Designing an antibody against a bacterial AP2 domain-containing protein

A charged, polar surface is a demanding site for a binder, because every group buried there gives up water and needs a suitable partner in return. The site considered here, on a bacterial AP2 domain-containing protein, places a helix rich in carboxylates beside strands bearing amide, basic and hydrophobic side chains. The binder is an antibody Fv. All structures and outcomes below are computed predictions, and none has been verified by experiment.

Target sequence: MATLEKNPPVHKIQNGRVQASIWEQTSEKGKFLSVTFKIGYQQQSEWKNGHSYQAHELDALIDTAIDAKEWMRQHRLSKAKAA

Starting design: VH: EVQLVESGGGLVQPGGSLRLSCAASGYTFSIFSIHWVRQAPGKGLEWVGMIYPSYGNTRFNPNFKDRFTISADTSKNTAYLQMNSLRAEDTAVYYCATRLEPNTAFDYWGQGTLVTVSS VL: DIQMTQSPSSLSASVGDRVTITCKSSQSLQLIDSDDNGLAWYQQKPGKAPKLLIYWASTLQSGVPSRFSGSGSGTDFTLTISSLQPEDFATYYCQQYYQTERTFGQGTKVEIK

The predicted pose of the binder on its target:
């Protein structure tokens, strides 16, 4: 259960029209990272975001998920460096 | 520090095959994608393809997909470019490149290895 | 897929000149809900591998002299060298990394005269 904090994501990753946002969350057990994904498209010069994917969009989602997973793994270890 | 070293280039006849190696050190090889970029003599840069080493997923410039394959051996910190059915237009310096942050530009390049396809 | 067109193909300039190189993409490189654009500039000297100068269209890579700057958004981008130095003789490439399939511009050769 994450607290309601109005913080921007700590990191973003994008491949094509698929974007991952990585968030620092706080729970009763401490801090952890989570990730959300969205796919964007332009309709009449406005960006619209969605959560469903056609088959040809799955490669971008897979790549973005790999990138996010590896970033989160790396930075989970590096958070222990608080002086 | 971060180093990428290509090897395996040389002279090959049209229709032949050649395997290039990209040996990586100074960073966690399995985490970051490895890309192959080539440059024909006097010409510009052309992206060939890439691999995610731990996952094995590859992406290719469509012009090469049927003739070239990319693999990696994480136990040796090495990526490979297998080139088959080589043609004269494949003559180029082949670079490997990576970046330490996901989905950013290439901040590390090897020095390249020359492949000459000559009839 | 995404085509990158550079201009000019080559130019000659004197030490101290302001030099601009343009790069146009066949589709927008702007990230979703962001001012960031997936575009980089590289410098390549004869016989050497390319060197990253600029990423995210306008962010200077560490160790790159401040006379280099990048600008632009969407489909139109510019690399500027504010006061050309003798060591800036090189070929310059733009590159999109909006998609996993990277593409490069054709290159711009800068000759010092």
């Amino acid at each position: 259960m994450a607290t309601l904090e109005k913080n921007p994501p700590v990191h973003k990753i994008q491949n094509g029209r698929v974007q991952a946002s990585i968030w620092e969350q706080t729970s009763e057990k401490g801090k952890f990272l989570s990730v959300t994904f969205k796919i964007g498209y332009q309709q009449q010069s406005e960006w619209k975001n969605g959560h469903s994917y056609q088959a040809h969009e799955l490669d971008a989602l897979i790549d973005t998920a790999i990138d996010a997973k590896e970033w989160m793994r790396q930075h989970r270890l590096s958070k222990a460096k608080a002086a | 520090e971060v180093q990428l070293v290509e090897s395996g280039g040389g002279l090959v006849q049209p229709g032949g095959s050649l395997r290039l190696s990209c040996a990586a050190s100074g960073y966690t090889f399995s985490i970051f994608s490895i890309h192959w970029v080539r440059q024909a003599p006097g010409k510009g840069l052309e992206w060939v393809g890439m691999i995610y080493p731990s996952y094995g997923n590859t992406r290719f410039n469509p012009n090469f997909k049927d003739r070239f394959t990319i693999s990696a051996d994480t136990s040796k910190n090495t990526a490979y470019l297998q080139m088959n059915s080589l043609r004269a237009e494949d003559t180029a310096v082949y670079y490997c490149a990576t970046r330490l942050e996901p989905n950013t530009a290439f901040d590390y390049w090897g020095q390249g290895t020359l492949v000459t396809v000559s009839s | 897929d995404i085509q990158m067109t550079q201009s000019p193909s080559s130019l000659s300039a004197s030490v101290g000149d302001r030099v601009t190189i343009t790069c146009k993409s066949s589709q927008s490189l702007q990230l979703i809900d962001s001012d960031d654009n997936g575009l980089a500039w590289y410098q390549q000297k004869p016989g050497k591998a390319p060197k990253l100068l600029i990423y995210w269209a306008s962010t200077l890579q560490s160790g790159v002299p401040s006379r280099f700057s990048g600008s632009g958004s969407g489909t139109d981008f510019t690399l500027t060298i504010s006061s050309l130095q003798p060591e800036d003789f090189a070929t310059y490439y733009c590159q999109q990394y909006y998609q996993t399939e990277r593409t490069f511009g054709q290159g711009t050769k800068v000759e010092i005269k």

The prefixes H: and L: mark the antibody's heavy and light chains, and target residues carry no prefix. Numbering runs sequentially along each chain. At the start, the heavy chain mainly faces the helix, from D59 to R73, while the light chain mainly meets the strands and the loop at G16. Each variant is made from the best design so far and compared with it, and only improvements are carried forward.

1. H:Y52N+L:Y98G replaces two tyrosines. H:Y52 lies against D63, I66 and D67 and hydrogen-bonds to D67, while L:Y98 rests on G16 and bonds to its backbone. Should the pair be adopted, the target is predicted to be held far more weakly. The variant cannot be placed reliably on the target. Losing aromatic surface may be responsible, but the two effects cannot be separated.

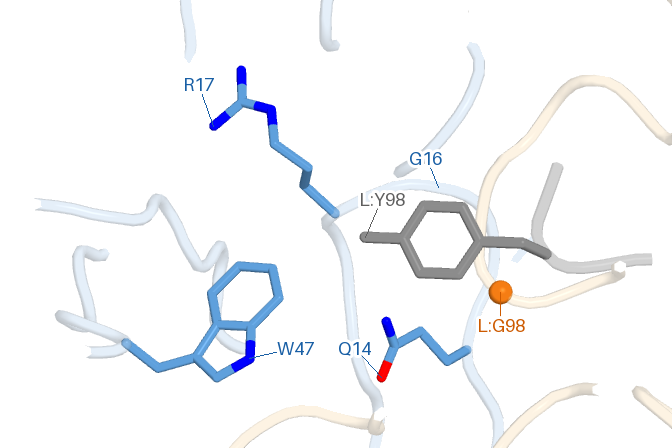
L:Y98G is shown with the old side chain in gray, the new residue in orange, and target residues Q14, G16, R17 and W47 in blue. These views use one predicted model apiece and draw its polar contacts as dashes; the text counts only contacts that most of the models share.

2. L:D33L removes a CDR-L1 carboxylate that forms a salt bridge with K38 and a hydrogen bond with N49. All told, the variant is computed to bind much more weakly. No dependable binding geometry emerges, but leucine can supply neither interaction and would presumably leave both polar groups without their partner.

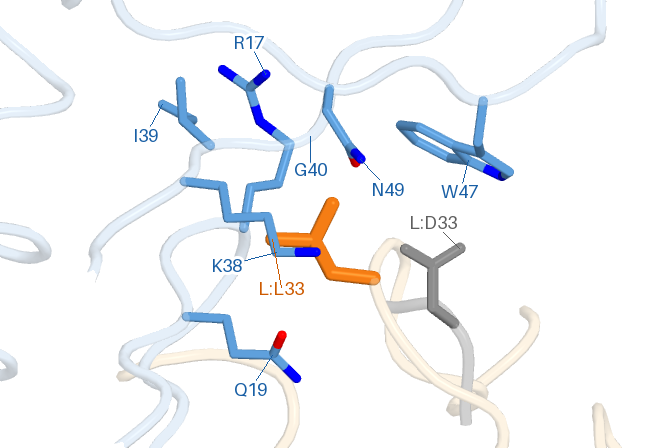
L:D33L is shown with nearby target residues, including K38, W47 and N49.

3. H:Y52T+H:R59V alters CDR-H2, replacing the tyrosine on the helix and an arginine paired with D59 and D63. Should these mutations be made, recognition of the target is expected to deteriorate sharply. The modelled complex is too uncertain to interpret. Two short side chains probably cannot reach the carboxylates, although neither can be blamed individually.

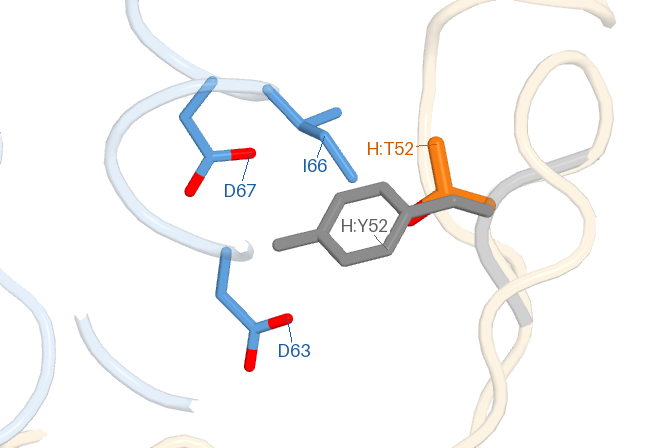
H:Y52T is laid onto the earlier design's pose beside target residues D63, I66 and D67.

4. H:S54R changes a CDR-H2 serine that has no lasting contact with the target. The mutant is predicted to bind more avidly than the starting design and becomes the best design so far. The arginine forms a salt bridge with E70, although it also approaches the positive R73, and H:I31 loses its contact with R73. The new charge pair plausibly helps, as might an effect of replacing serine on the loop itself.

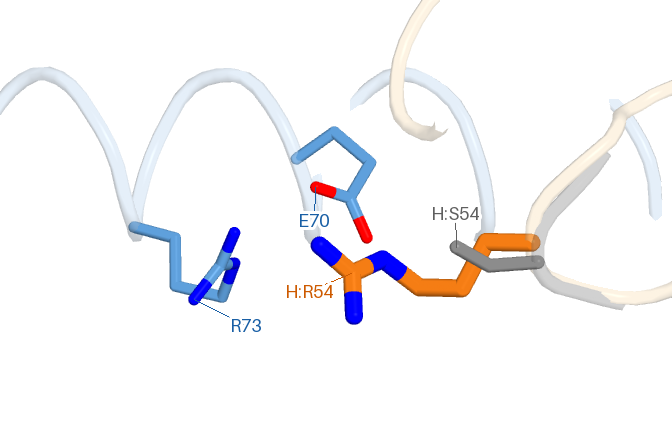
H:S54R is shown with target residues E70 and R73.

5. H:R59L+L:I32L replaces the arginine paired with D59 and D63, together with a CDR-L1 isoleucine. The latter nestles among Q14, R17, Q19, K38 and G40, its backbone bonding to both glutamines. The variant probably binds far less strongly, according to the prediction. Its position on the target is unresolved, so the cost could lie in the lost charge, the altered branching or both.

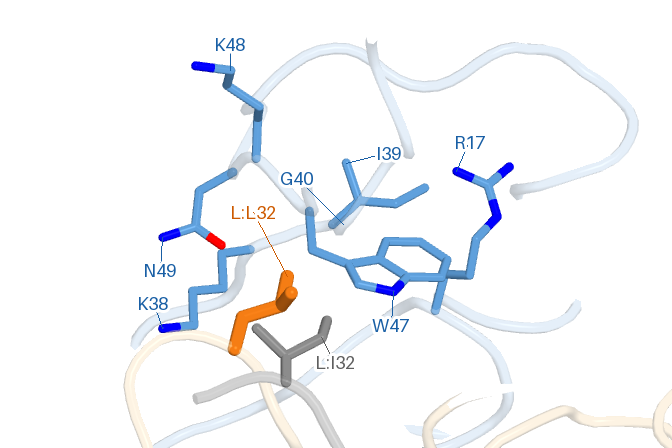
L:I32L is shown among target residues including R17, K38, G40 and W47.

6. H:I31V+H:F32W modifies neighbors in CDR-H1, where the isoleucine leans on E70 and the phenylalanine grazes Q74. Should both be adopted, the target is expected to be held about equally tightly, so neither is kept. The valine only brushes E70 and Q74, and the tryptophan finds no stable contact. This edge of the interface seems to contribute little in its present arrangement.

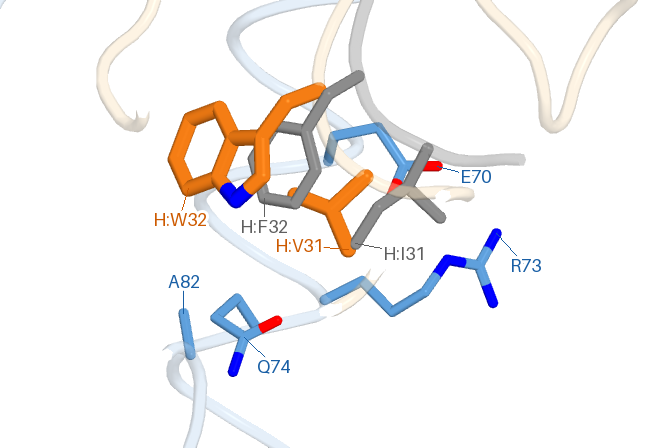
H:I31V+H:F32W is shown with target residues E70, R73, Q74 and A82.

7. L:Y98H exchanges the CDR-L3 tyrosine on G16 for a smaller, more polar ring. All told, the variant binds more weakly in the model. Histidine makes only glancing contact with Q14, N15 and G16, the hydrogen bonds to G16 disappear, and L:I32 loses contact with G40. Glycine leaves its backbone exposed, and tyrosine may cover that surface better.

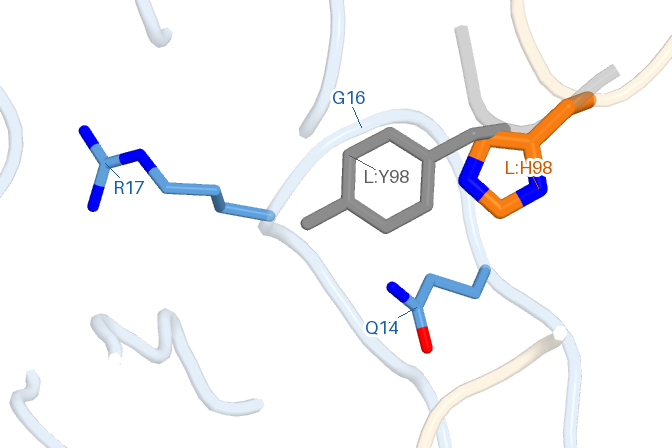
L:Y98H is shown with target residues Q14, G16 and R17.

8. H:R54D reverses the charge of the residue that pairs with E70 near R73. Should it be made, recognition is predicted to deteriorate. Aspartate makes no persistent contact, even with R73. A short, negative side chain is probably ill suited to the neighborhood of E70.

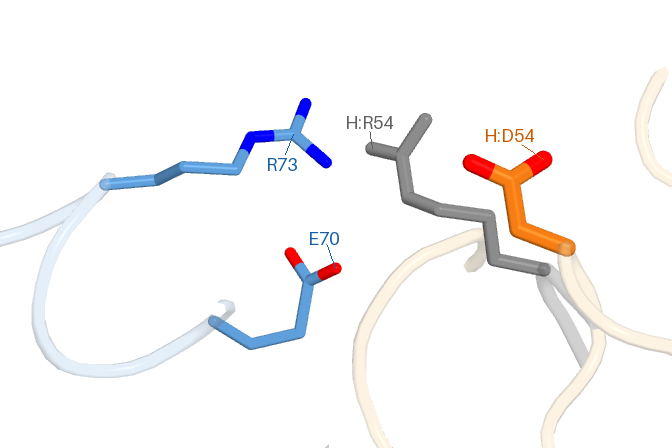
H:R54D is shown with target residues E70 and R73.

9. H:R54P replaces the same partner of E70 with proline. The mutant is expected to bind about as well as the best design so far, which keeps its arginine. Proline does not engage the target. H:Y52 loses its hold on D67 and L:I32 its contact with G40, while L:T100 gains packing against D63. These contacts do not explain the tie, which suggests that the E70 salt bridge is dispensable.

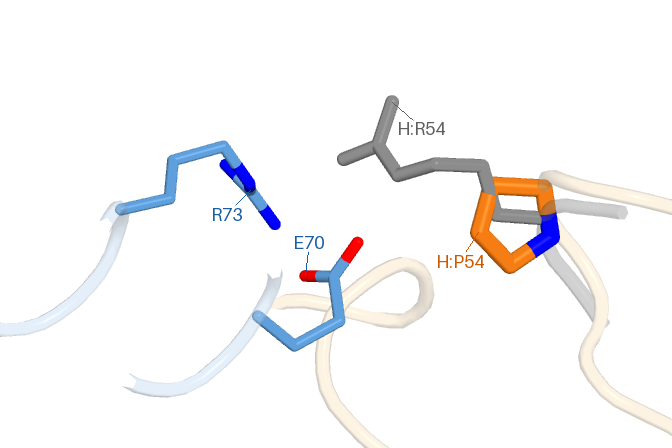
H:R54P is shown with target residues E70 and R73.

10. L:Y98S trades the ring covering G16 for a small hydroxyl side chain. By prediction, the variant probably binds less strongly. The bond between the two backbones survives, but the packing on G16 does not, and H:Y55 packing on E70 and the L:T100 bond to N15 also vanish. Together with the histidine result, this implies that the tyrosine side chain itself matters.

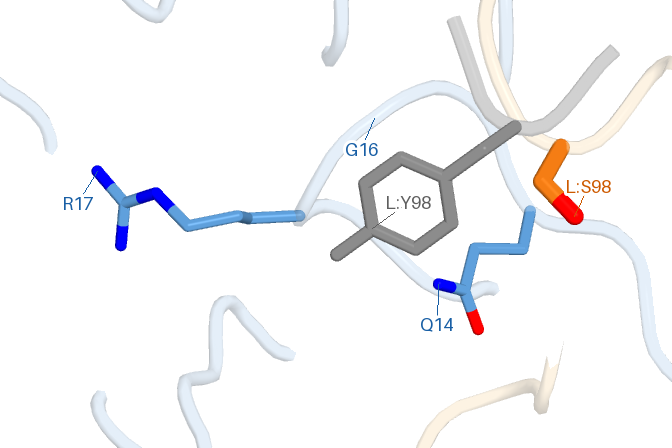
L:Y98S is shown with target residues Q14, G16 and R17.

11. H:Y52R replaces the tyrosine that lies across D63, I66 and D67, bonding to D67 and the backbone of D63. Should it be adopted, the target is predicted to be held more tightly, and it is carried forward alongside H:S54R. Arginine retains the packing on D63 and I66 and forms salt bridges with both aspartates. H:Y55 also settles against K69, and L:T100 against D63. A long side chain with a positive tip apparently suits a hydrophobic spot flanked by acids.

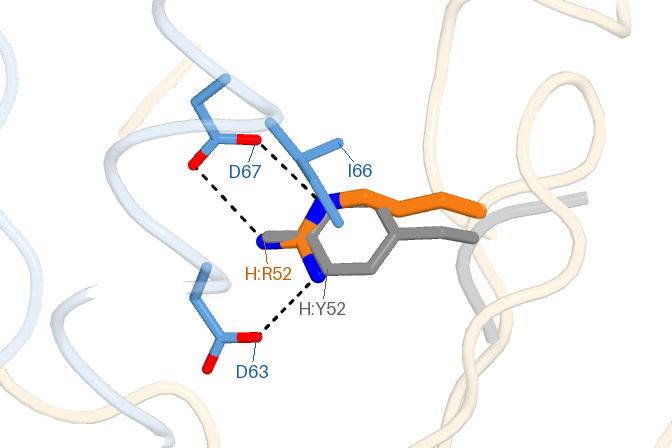
H:Y52R is shown with target residues D63, I66 and D67.

12. H:F29S+H:R99P changes CDR-H1 and CDR-H3. Neither residue now touches the target consistently, although H:R99 pairs with D67 in the starting design. All told, the variant is computed to bind far more strongly and becomes the best design so far. The backbone of H:S29 bonds to Q74, while the proline makes no lasting contact. H:F32 now lies against E70, W71 and Q74, and H:I31 withdraws from E70 and Q74. The gain may come from reseating CDR-H1, but cannot be assigned to either mutation alone.

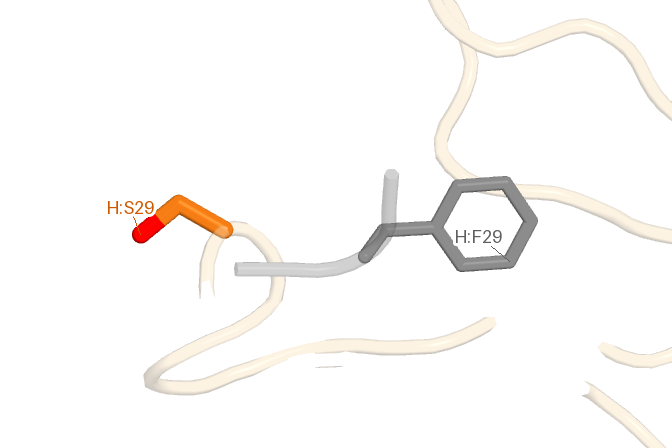
H:F29S is shown with the old binder laid onto the new pose and no target residue near enough to draw.

13. H:R54Y+H:N103F introduces two aromatic rings. H:R54 pairs with E70 and rests against R73, while H:N103 in CDR-H3 bonds to N15 and the backbone of Q14. Should both be made, recognition is expected to deteriorate greatly. The tyrosine lies on R73 and the phenylalanine on Q14 and N15, but the salt bridge and hydrogen bonds are gone, as is the contact of H:N57 with I66. Packing seems a poor substitute for these interactions taken together.

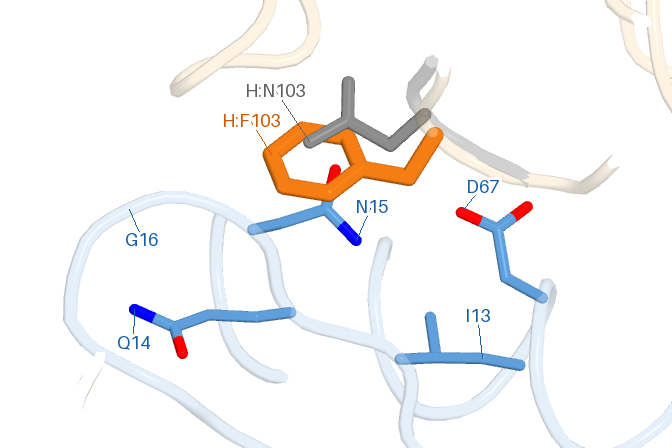
H:N103F, from the double mutant, is shown with target residues I13, Q14, N15, G16 and D67.

14. H:N103F alone removes the amide that bonds to Q14 and N15. The mutant is predicted to bind less avidly than the best design so far. The ring touches I13, Q14 and N15 without hydrogen bonding, while H:P102 loses I13 and L:D33 loses its bond to N49. The strand probably needs a polar partner here. The loss is smaller than in the double mutant, suggesting that H:R54Y adds a cost there.

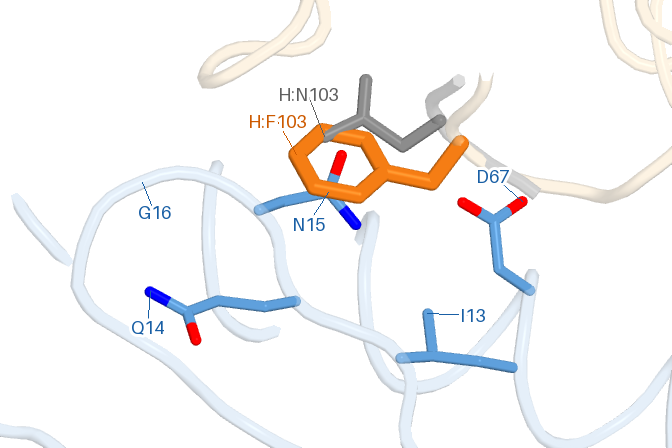
H:N103F is shown with target residues I13, Q14, N15, G16 and D67.

15. H:N57D+H:R59Y changes a CDR-H2 asparagine that bonds to D63 and touches I66, along with the arginine bridging D59 and D63. As modelled, the variant probably binds less strongly. Tyrosine lies against D63 and hydrogen-bonds to it, but both salt bridges are lost, the new aspartate sits near D63, and L:T100 no longer packs there. The shift toward negative charge is a likely cause, although each mutation's share is unknown.

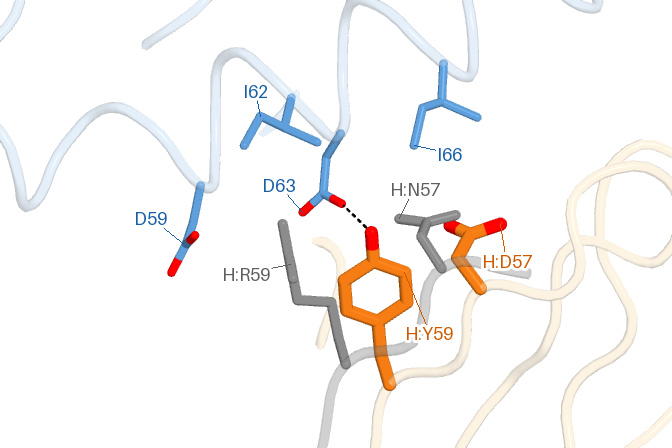
H:N57D+H:R59Y is shown with target residues D59, I62, D63 and I66.

The best design overall is variant 12, which carries H:F29S+H:Y52R+H:S54R+H:R99P. It is predicted to bind far more strongly than the starting design, through a confidently modelled interface.

Final design: VH: EVQLVESGGGLVQPGGSLRLSCAASGYTSSIFSIHWVRQAPGKGLEWVGMIRPRYGNTRFNPNFKDRFTISADTSKNTAYLQMNSLRAEDTAVYYCATPLEPNTAFDYWGQGTLVTVSS VL: DIQMTQSPSSLSASVGDRVTITCKSSQSLQLIDSDDNGLAWYQQKPGKAPKLLIYWASTLQSGVPSRFSGSGSGTDFTLTISSLQPEDFATYYCQQYYQTERTFGQGTKVEIK

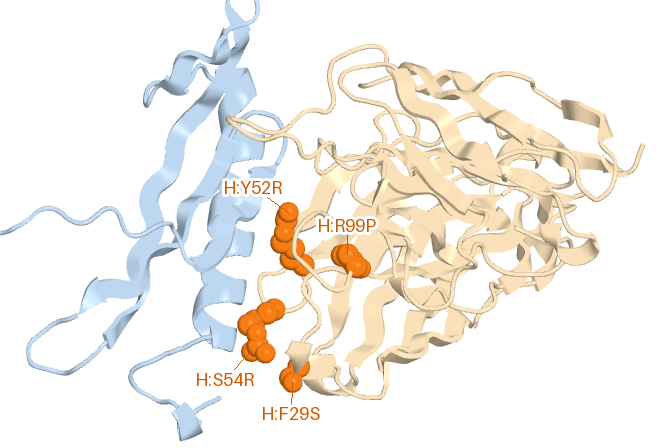
The final complex is shown with the target in pale blue, the binder in pale orange and side chains that differ from the start as orange spheres.

The predictions favor positive charge against the acidic helix, with arginines at H:52 and H:59 engaging D59, D63 and D67 and a neutral amide at H:57 beside them. At H:54, arginine and proline serve about equally well. H:F32, H:Y55 and H:P102 supply packing along the helix, and the pairing of H:S29 with H:P99 is strongly favored despite little direct contact. Along the strands and adjoining loop, the favored design keeps hydrogen-bonding side chains at H:N103 and L:T100, a carboxylate at L:D33 facing K38, the branched hydrophobic L:I32, and L:Y98 over G16. The predictions argue against placing acids near the helix's carboxylates, shrinking L:Y98, or exchanging the polar groups of L:D33 and H:N103 for hydrophobic ones.